# Shaping a minibinder against an FAD binding domain-containing protein

Target, an FAD binding domain-containing protein from Gammaproteobacteria: MKPIQFDYFSPESLEQALSAFSSHGGSKWLAGGQSLGPMLNLRLARPDALIQLTGLEALTQVKEAAQSITYGAMLRHAEFEDGKLPDITGNMLQHIASGIAYRAIRNRGTLGGSLAHADPAADWVNTMIVLDAQIHITGDKSHRSVAASEFMLAAFTTMLTANEIITAVQIPRLSESSRWGYAKFCRKAGELSEATGSVVVDPVRGYARIVLGALDGAPVLLEDLAEILAQQGIDAALAHADESVTPYVASMPEHRRKIYAVIVKKALMQIKGSHVHAN

Starting binder, 90 residues: MEELVKKAIEEFGISSEELFQEYYEIGKEAAEKFFKENPGKNLLKKEDFDEFLEFFFDELEKKGKLINLKIVVVVGNLIRELFSELAKEL

A model of the two together, with the target as the first chain:
Amino acid sequence: MKPIQFDYFSPESLEQALSAFSSHGGSKWLAGGQSLGPMLNLRLARPDALIQLTGLEALTQVKEAAQSITYGAMLRHAEFEDGKLPDITGNMLQHIASGIAYRAIRNRGTLGGSLAHADPAADWVNTMIVLDAQIHITGDKSHRSVAASEFMLAAFTTMLTANEIITAVQIPRLSESSRWGYAKFCRKAGELSEATGSVVVDPVRGYARIVLGALDGAPVLLEDLAEILAQQGIDAALAHADESVTPYVASMPEHRRKIYAVIVKKALMQIKGSHVHAN
Amino acid sequence: MEELVKKAIEEFGISSEELFQEYYEIGKEAAEKFFKENPGKNLLKKEDFDEFLEFFFDELEKKGKLINLKIVVVVGNLIRELFSELAKEL
Repeated sequence: MKPIQFDYFSPESLEQALSAFSSHGGSKWLAGGQSLGPMLNLRLARPDALIQLTGLEALTQVKEAAQSITYGAMLRHAEFEDGKLPDITGNMLQHIASGIAYRAIRNRGTLGGSLAHADPAADWVNTMIVLDAQIHITGDKSHRSVAASEFMLAAFTTMLTANEIITAVQIPRLSESSRWGYAKFCRKAGELSEATGSVVVDPVRGYARIVLGALDGAPVLLEDLAEILAQQGIDAALAHADESVTPYVASMPEHRRKIYAVIVKKALMQIKGSHVHAN
Repeated sequence: MEELVKKAIEEFGISSEELFQEYYEIGKEAAEKFFKENPGKNLLKKEDFDEFLEFFFDELEKKGKLINLKIVVVVGNLIRELFSELAKEL
């Protein structure tokens, strides 16, 4: 039996990374145990080369601007968890990061790697949709930005092409009046969520989003429920949560269906009163 | 044991039974070494399990293995269960 062999590169710039990728016909991206590009499937593909992106310092930067903040794709979960990054979300990112898996995993897993993996239950995909984030993507001859709500096409499937990677995530600034809620149900601590609900409101911007996650496919925006929240308030949104969730879970076993409505309501309740976030 | 590995592969969508089994054998060896170097640790304690996972990552890197975060978590949980049962028998 012959061992599987491939070349392994650790470039120091994005330009070098793209050059190394295009120089080998079967190259794949690697980012600290996940990919920033299309999901690596070792059963279906035997790469000629793996391009490790952990050496790309430019992908670990945080750039603040007047209307947004941009987080490099190679920022690790632990860096968000430790609260040392600039944060315009009232510590939502810190809270969510602290609930990802185990600390040893948070020391290695990255924002971009989680998004490119596109697990329906993952925290970052749900979070970036509810924050209306833009995902910055770079390939050999392309630079583009895609709304987080349009990025994930199906479970473990994204709109990334083979030669593209996620380079950054850009989050619009929220006002000081913004509030958020985030609830998930995990059967065991450290395991992926079985149901996720997230809410962000910003009365100054007229912004409201509610995301239902950990479905069998991509997370969904509960747009009608968000409009009810914005126009009629939390009590009205709570009263309509069950009917708003039902279309997305109707094909599931009854015990699963009930959890989603409860989780969305739990997330909504977190924005009620003065206790929702750390501002 | 092979049934547990097969079930884990199916449940967590791991794409290579050979890769999973390789990680599992390395994980068992890492756990034995971890406890020899750290007597009194208990993988049922969150902090000790995190320490073990770090040790396991280091052992995989020393052996030049491709790091897969999902496989490490699944294997780590199986190793925690295995060594907790062995501790009860001692």

The binder's third helix lies along the target stretch from Tyr102 to Arg108, while its fourth helix begins beside target Gly33 and Gln34. Binder Glu11 and Ser15 reach target Arg187 and Arg43, respectively. All structures and binding outcomes here are computed, not measured.

Each round edits the template, the best binder so far. Edited residues always belong to the binder, and their contact partners to the target.

## 1. Ser15Tyr/Asp50Tyr/Ile67Thr

Ser15 makes a backbone hydrogen bond to target Arg43, Asp50 bonds to the Arg103 backbone, and Ile67 rests on Gly33. The edits are predicted to diminish binding sharply and are dropped. No reliable pose emerges, possibly because bulky tyrosines fit poorly where small polar residues sat.

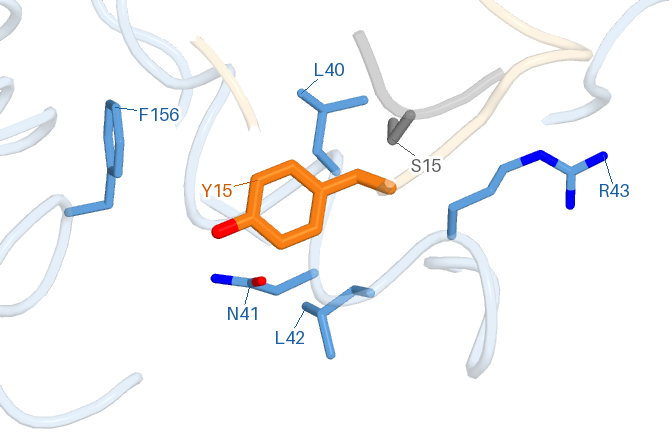
Ser15Tyr near target Asn41 and Arg43, with the old side chain gray, the new one orange and target residues blue. Here and below, any dashes link polar atoms that lie close in one sampled model; the description keeps to bonds found in a majority of the models.

## 2. Gly13Met/Ser16Asp/Glu22Gln

None of the original residues touches the target consistently. The variant is predicted to bind better and becomes the template. Met13 now lies against target Phe156, while Asp16 and Gln22 find no lasting partner. Methionine's flexible, nonpolar chain suits an aromatic ring, a plausible reason, though the edit is not tested alone.

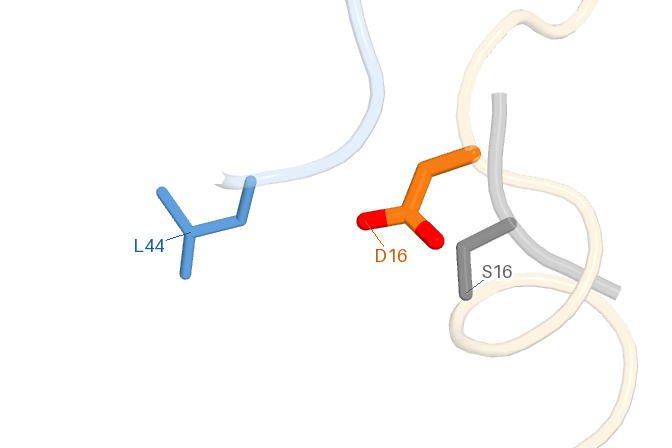
Ser16Asp beside target Leu44.

## 3. Phe12Tyr/Val73Leu/Asn77Met

Phe12 has no regular partner, Val73 touches target Ile105, and Asn77 hydrogen-bonds to Tyr102. This set is predicted to boost binding and is kept. Tyr12 bonds to Glu191 and meets Leu192, Leu73 reaches Tyr102, and Met77 lies along Glu191. The longer side chains probably fill the interface more completely.

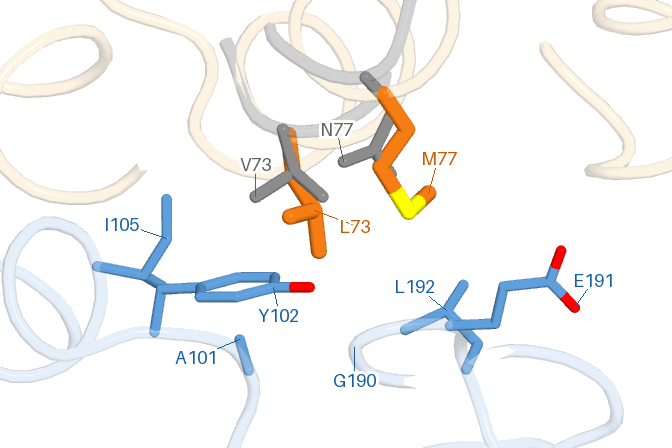
Val73Leu/Asn77Met among target Tyr102, Ile105 and Glu191.

## 4. Ser15Ala/Phe57Leu/Lys70Arg

Ser15 bonds to target Arg43, Phe57 covers Ala104, Ile105 and Arg108, and Lys70 forms a salt bridge with Asp119. Predicted binding is essentially unchanged, so the template stands. Arg70 keeps the bridge and adds His117 and Phe156, but Leu57 gives up Ile105 and Ala15 loses Arg43. Gains and losses may cancel.

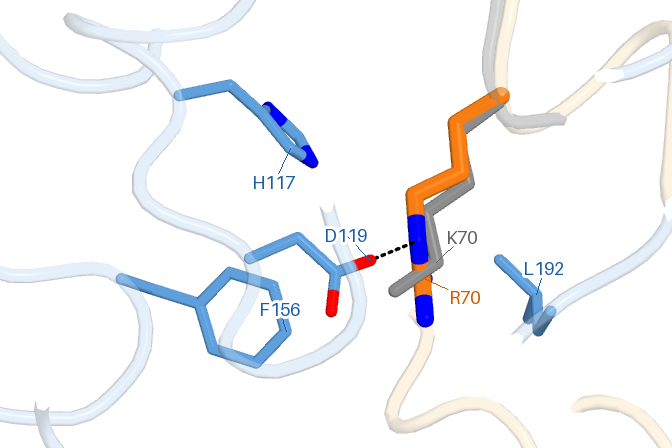
Lys70Arg with target His117, Asp119 and Phe156.

## 5. Lys46Pro/Phe57Leu/Lys70Arg

Lys46 touches target Tyr102 and sits near the similarly positive Arg106; Phe57 and Lys70 have the partners just described. Predicted to bind better, this variant becomes the template.

Pro46 makes no lasting contact. Arg70 again spreads its broad, flat tip across His117, Asp119 and Phe156. Leu57 retains Ala104 and Arg108, and binder Asp58 and Glu61 gain salt bridges to that arginine, perhaps because leucine leaves more room. Comparison with round 4 suggests a benefit from removing the repulsion at position 46, from keeping Ser15, or from both.

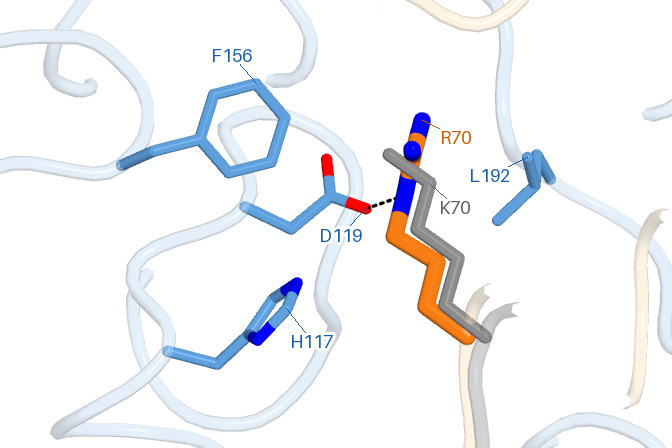
Lys70Arg amid target His117, Asp119, Phe156 and Leu192.

## 6. Glu17Arg/Gln22Phe/Ile67Leu

Glu17 grazes target Arg43, Gln22 rests on Met1, and Ile67 contacts Leu30 and Leu42. Predicted binding stays about level, and the edits are not kept. Phe22 covers Met1 and Ile4, and Leu67 meets Ile4, Phe6 and Leu30. Repulsion between Arg17 and target Arg43 may offset this extra hydrophobic contact.

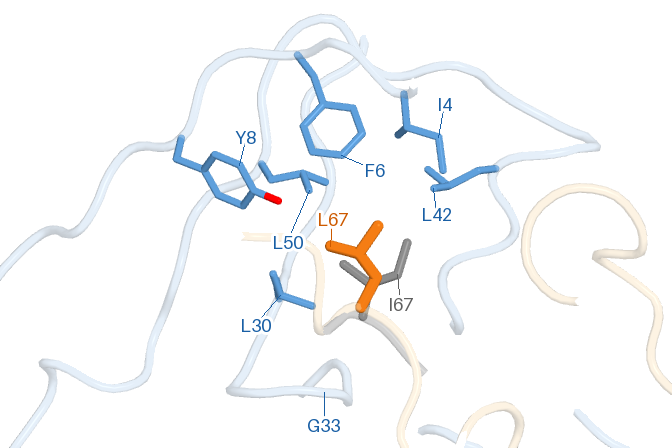
Ile67Leu among target Ile4, Phe6, Leu30 and Leu42.

## 7. Leu69Tyr/Arg70Asn/Arg80Gly

Leu69 shares a backbone hydrogen bond with target Gly33, Arg70 pairs with Asp119, and Arg80 links Tyr102 and Glu191. The variant is predicted to bind far worse and is discarded. In a shifted pose, Tyr69 bonds to the Gly32 backbone, Asn70 hydrogen-bonds to Asp119, and Gly80 has no partner. Lost salt bridges and the larger ring at 69 are likely contributors.

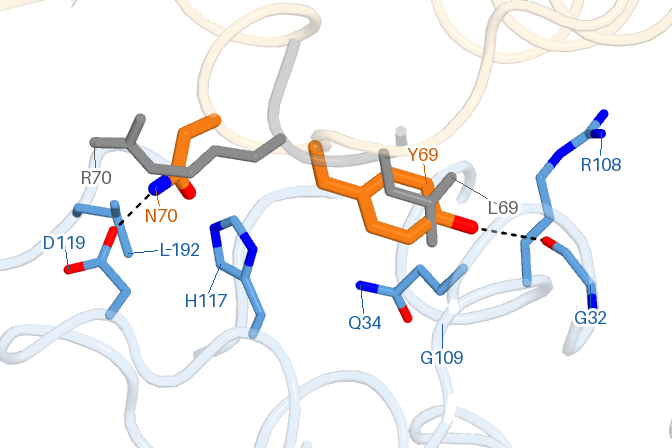
Leu69Tyr/Arg70Asn near target Gly32, Gln34 and Asp119.

## 8. Gln21Ala/Gln22Met/Met77Leu

Gln21 brushes target Met1, Gln22 sits against it, and Met77 contacts Glu191. These edits are predicted to diminish binding greatly, so the template stays. Leu77 still reaches Glu191, but the binder moves, releasing Met1 and losing salt bridges to Arg46 and Arg108. The contacts do not explain why such modest substitutions move it.

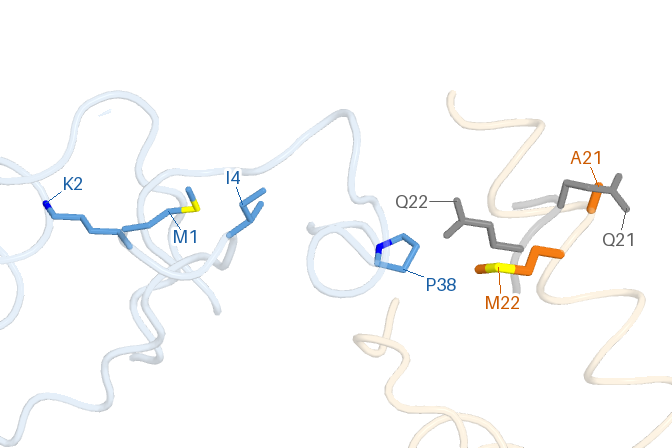
Gln21Ala/Gln22Met beside target Met1, Lys2 and Ile4.

## 9. Asp16Gln/Gln22Lys/Glu61Arg

In the current template, Asp16 bonds to the backbone of target Leu42 and leans on Arg43. Gln22 touches Met1, and Glu61 pairs with Arg108. Much worse binding is predicted, and the set is rejected. The pose is too uncertain to interpret, but a more positive binder plausibly suits this arginine-rich surface poorly.

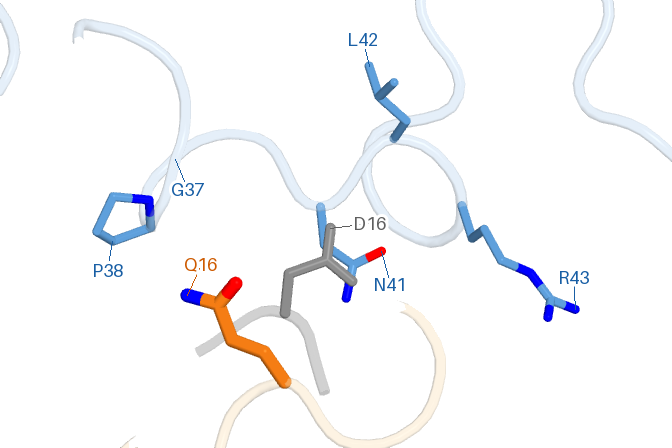
Asp16Gln near target Asn41, Leu42 and Arg43.

## 10. Asp16Thr/Glu17Trp/Asp50Phe

Asp16 and Glu17 sit by target Arg43, while Asp50 hydrogen-bonds to the backbones of Arg103 and Ala104. This variant is predicted to bind far worse and is set aside. It settles into no dependable pose. Phenylalanine cannot replace aspartate's hydrogen bonds, which may matter as in round 1, although the other acids also disappear.

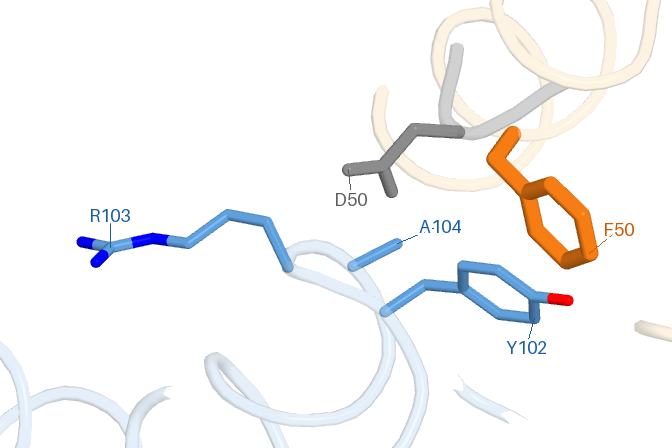
Asp50Phe with target Tyr102, Arg103 and Ala104.

## 11. Met13Gly/Leu57Phe/Arg80Tyr

Met13 touches target Phe156, Leu57 meets Ala104 and Arg108, and Arg80 holds Tyr102 and Glu191. The combination is predicted to diminish binding severely and is dropped. The pose changes: Gly13 loses Phe156, Phe57 regains Ile105, and Tyr80 lies against Lys188. Losing the methionine contact and the arginine's polar bonds probably outweighs the new packing.

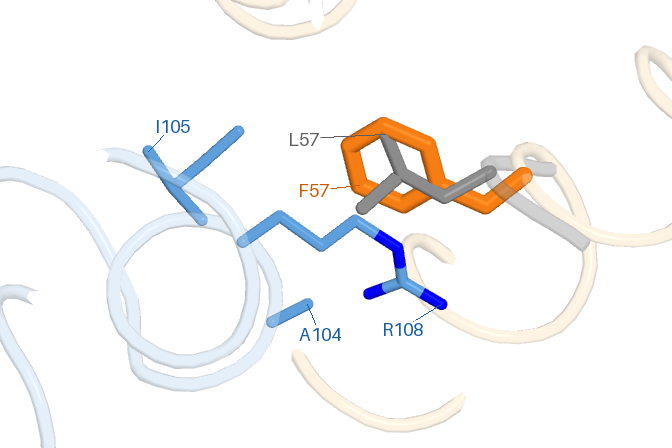
Leu57Phe against target Ala104, Ile105 and Arg108.

## 12. Tyr12Arg/Glu18Leu/Phe49Trp

Tyr12 contacts target Leu192, Glu18 pairs with Arg46, and Phe49 rests on Tyr102. The variant is predicted to bind worse, leaving the template in place. Arg12 and Trp49 keep the same partners, whereas Leu18 trades the salt bridge for contact with Met1 and Arg43. That trade may be the cost.

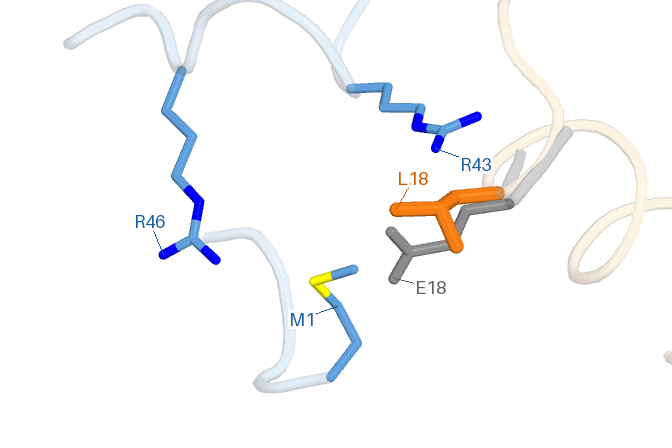
Glu18Leu near target Met1, Arg43 and Arg46.

## 13. Glu17Tyr/Glu54Ser/Glu61Arg

Glu17 skims target Arg43, and Glu54 and Glu61 both form salt bridges with Arg108. Predicted to diminish binding steeply, the edits are not adopted. No trustworthy pose results. Removing acids around Arg108 and placing another arginine beside it probably replaces attraction with repulsion.

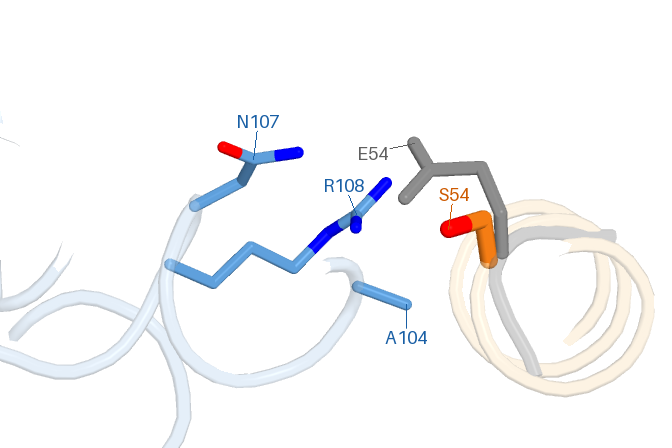
Glu54Ser, laid onto the template's pose, with target Ala104, Asn107 and Arg108.

## 14. Glu17Tyr/Glu18Lys/Met77Glu

Glu17 lies at the edge of target Arg43, Glu18 pairs with Arg46, and Met77 runs along Glu191. Far worse binding is predicted, and the template holds. Tyr17 remains marginal, Lys18 loses the bridge, and Glu77 presses a negative charge against Glu191. Mismatched charges at both sites are the likely cause.

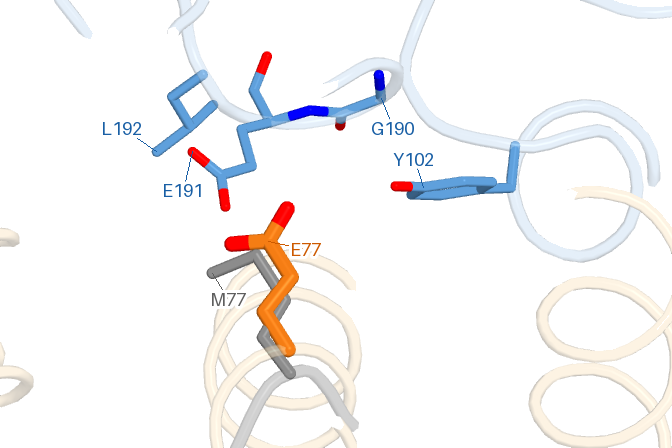
Met77Glu beside target Tyr102 and Glu191.

## 15. Tyr12Phe/Asp16Ser/Gln22Glu

Tyr12 meets target Leu192, Asp16 holds Leu42 and Arg43, and Gln22 contacts Met1. The variant is predicted to bind much worse and is discarded. Phe12 keeps Leu192, but Ser16 only grazes Asn41 and Leu42, and Glu22 leaves Met1. Binder Glu18 and Asn68 also lose their bonds to Arg46 and Gly33, suggesting that this side of the interface loosens.

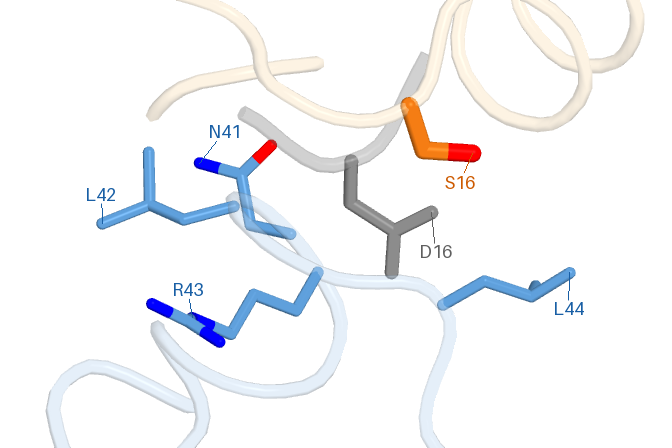
Asp16Ser with target Asn41, Leu42 and Arg43.

## 16. Ser15Ala/Gln22Glu/Leu57Phe

Ser15 hydrogen-bonds to target Asn41 in this template, Gln22 touches Met1, and Leu57 meets Ala104 and Arg108. The edits are predicted to diminish binding and are left behind. Ala15 makes only glancing contacts, and Glu22 loses Met1. Phe57 recovers Ile105, but binder Glu18, Asp58 and Glu61 lose their salt bridges, probably a poor exchange.

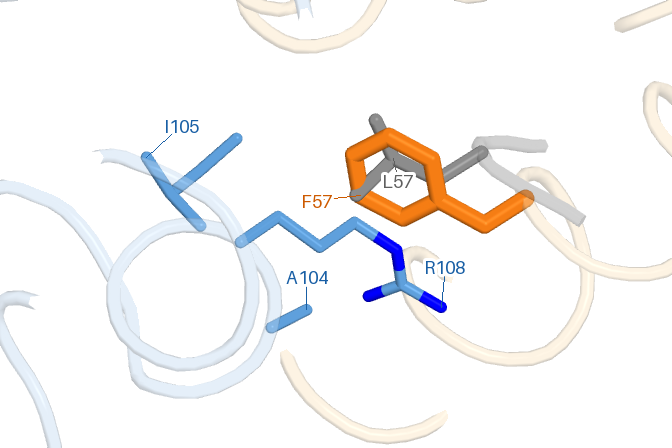
Leu57Phe beside target Ala104, Ile105 and Arg108.

## 17. Asp16Trp/Gln22Ala/Lys65Phe

Asp16 bonds to target Leu42, Gln22 rests on Met1, and Lys65 brushes Lys2, Pro3 and Ile4. Predicted to bind far worse, this variant is rejected. The binder shifts, and Phe65 finds Pro38, while Trp16 and Ala22 have no stable partners. The new hydrophobic contact apparently cannot replace those lost.

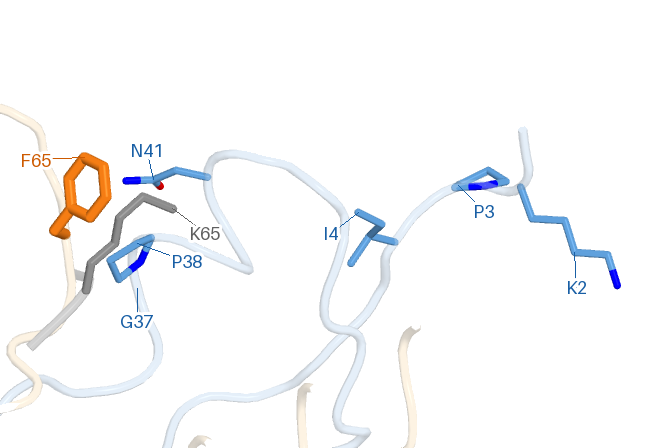
Lys65Phe near target Lys2, Pro3, Ile4 and Pro38.

## What this target wants

The best design is the round 5 template, predicted to bind far better than the start. It carries Phe12Tyr/Gly13Met/Ser16Asp/Glu22Gln/Lys46Pro/Phe57Leu/Lys70Arg/Val73Leu/Asn77Met.

Final binder: MEELVKKAIEEYMISDEELFQQYYEIGKEAAEKFFKENPGKNLLKPEDFDEFLEFFLDELEKKGKLINLRIVLVVGMLIRELFSELAKEL

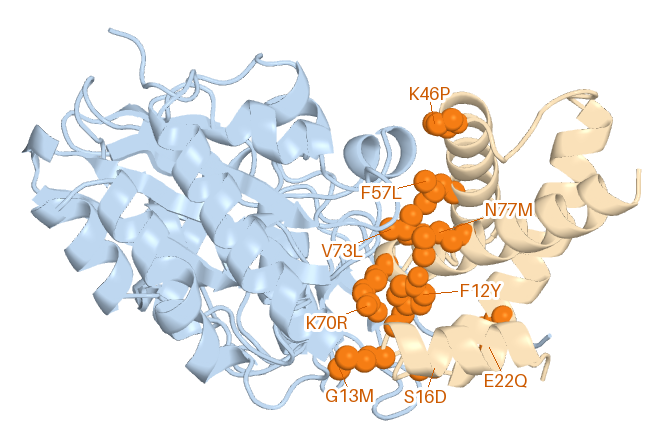
The final complex, with the target pale blue, the binder pale orange and side chains that differ from the start as orange spheres.

Because edits came in groups, preferences at single positions are inferences. The predictions favor matched charges: acids at binder positions 54, 58 and 61 around target Arg108, an acid at 18 facing Arg46, and arginines at 70 and 80 facing Asp119 and Glu191. They also favor small hydrogen-bonding side chains, with binder Asp16 and Asp50 engaging the target backbone and Ser15 reaching Asn41.

For packing, they favor binder Met13 on target Phe156, Leu57 by Ala104, Phe49 and Leu73 around Tyr102, Met77 along Glu191, and neutral Gln22 against Met1. Binder Asn68 and Leu69 hold their backbone against target Gly33.

The predictions disfavor aromatic rings at binder positions 16 and 50, positive charge at 18 or 61, acids at 22 or 77, and removing Arg80. Against this target, extra hydrophobic contact is not expected to make up for broken salt bridges and backbone hydrogen bonds.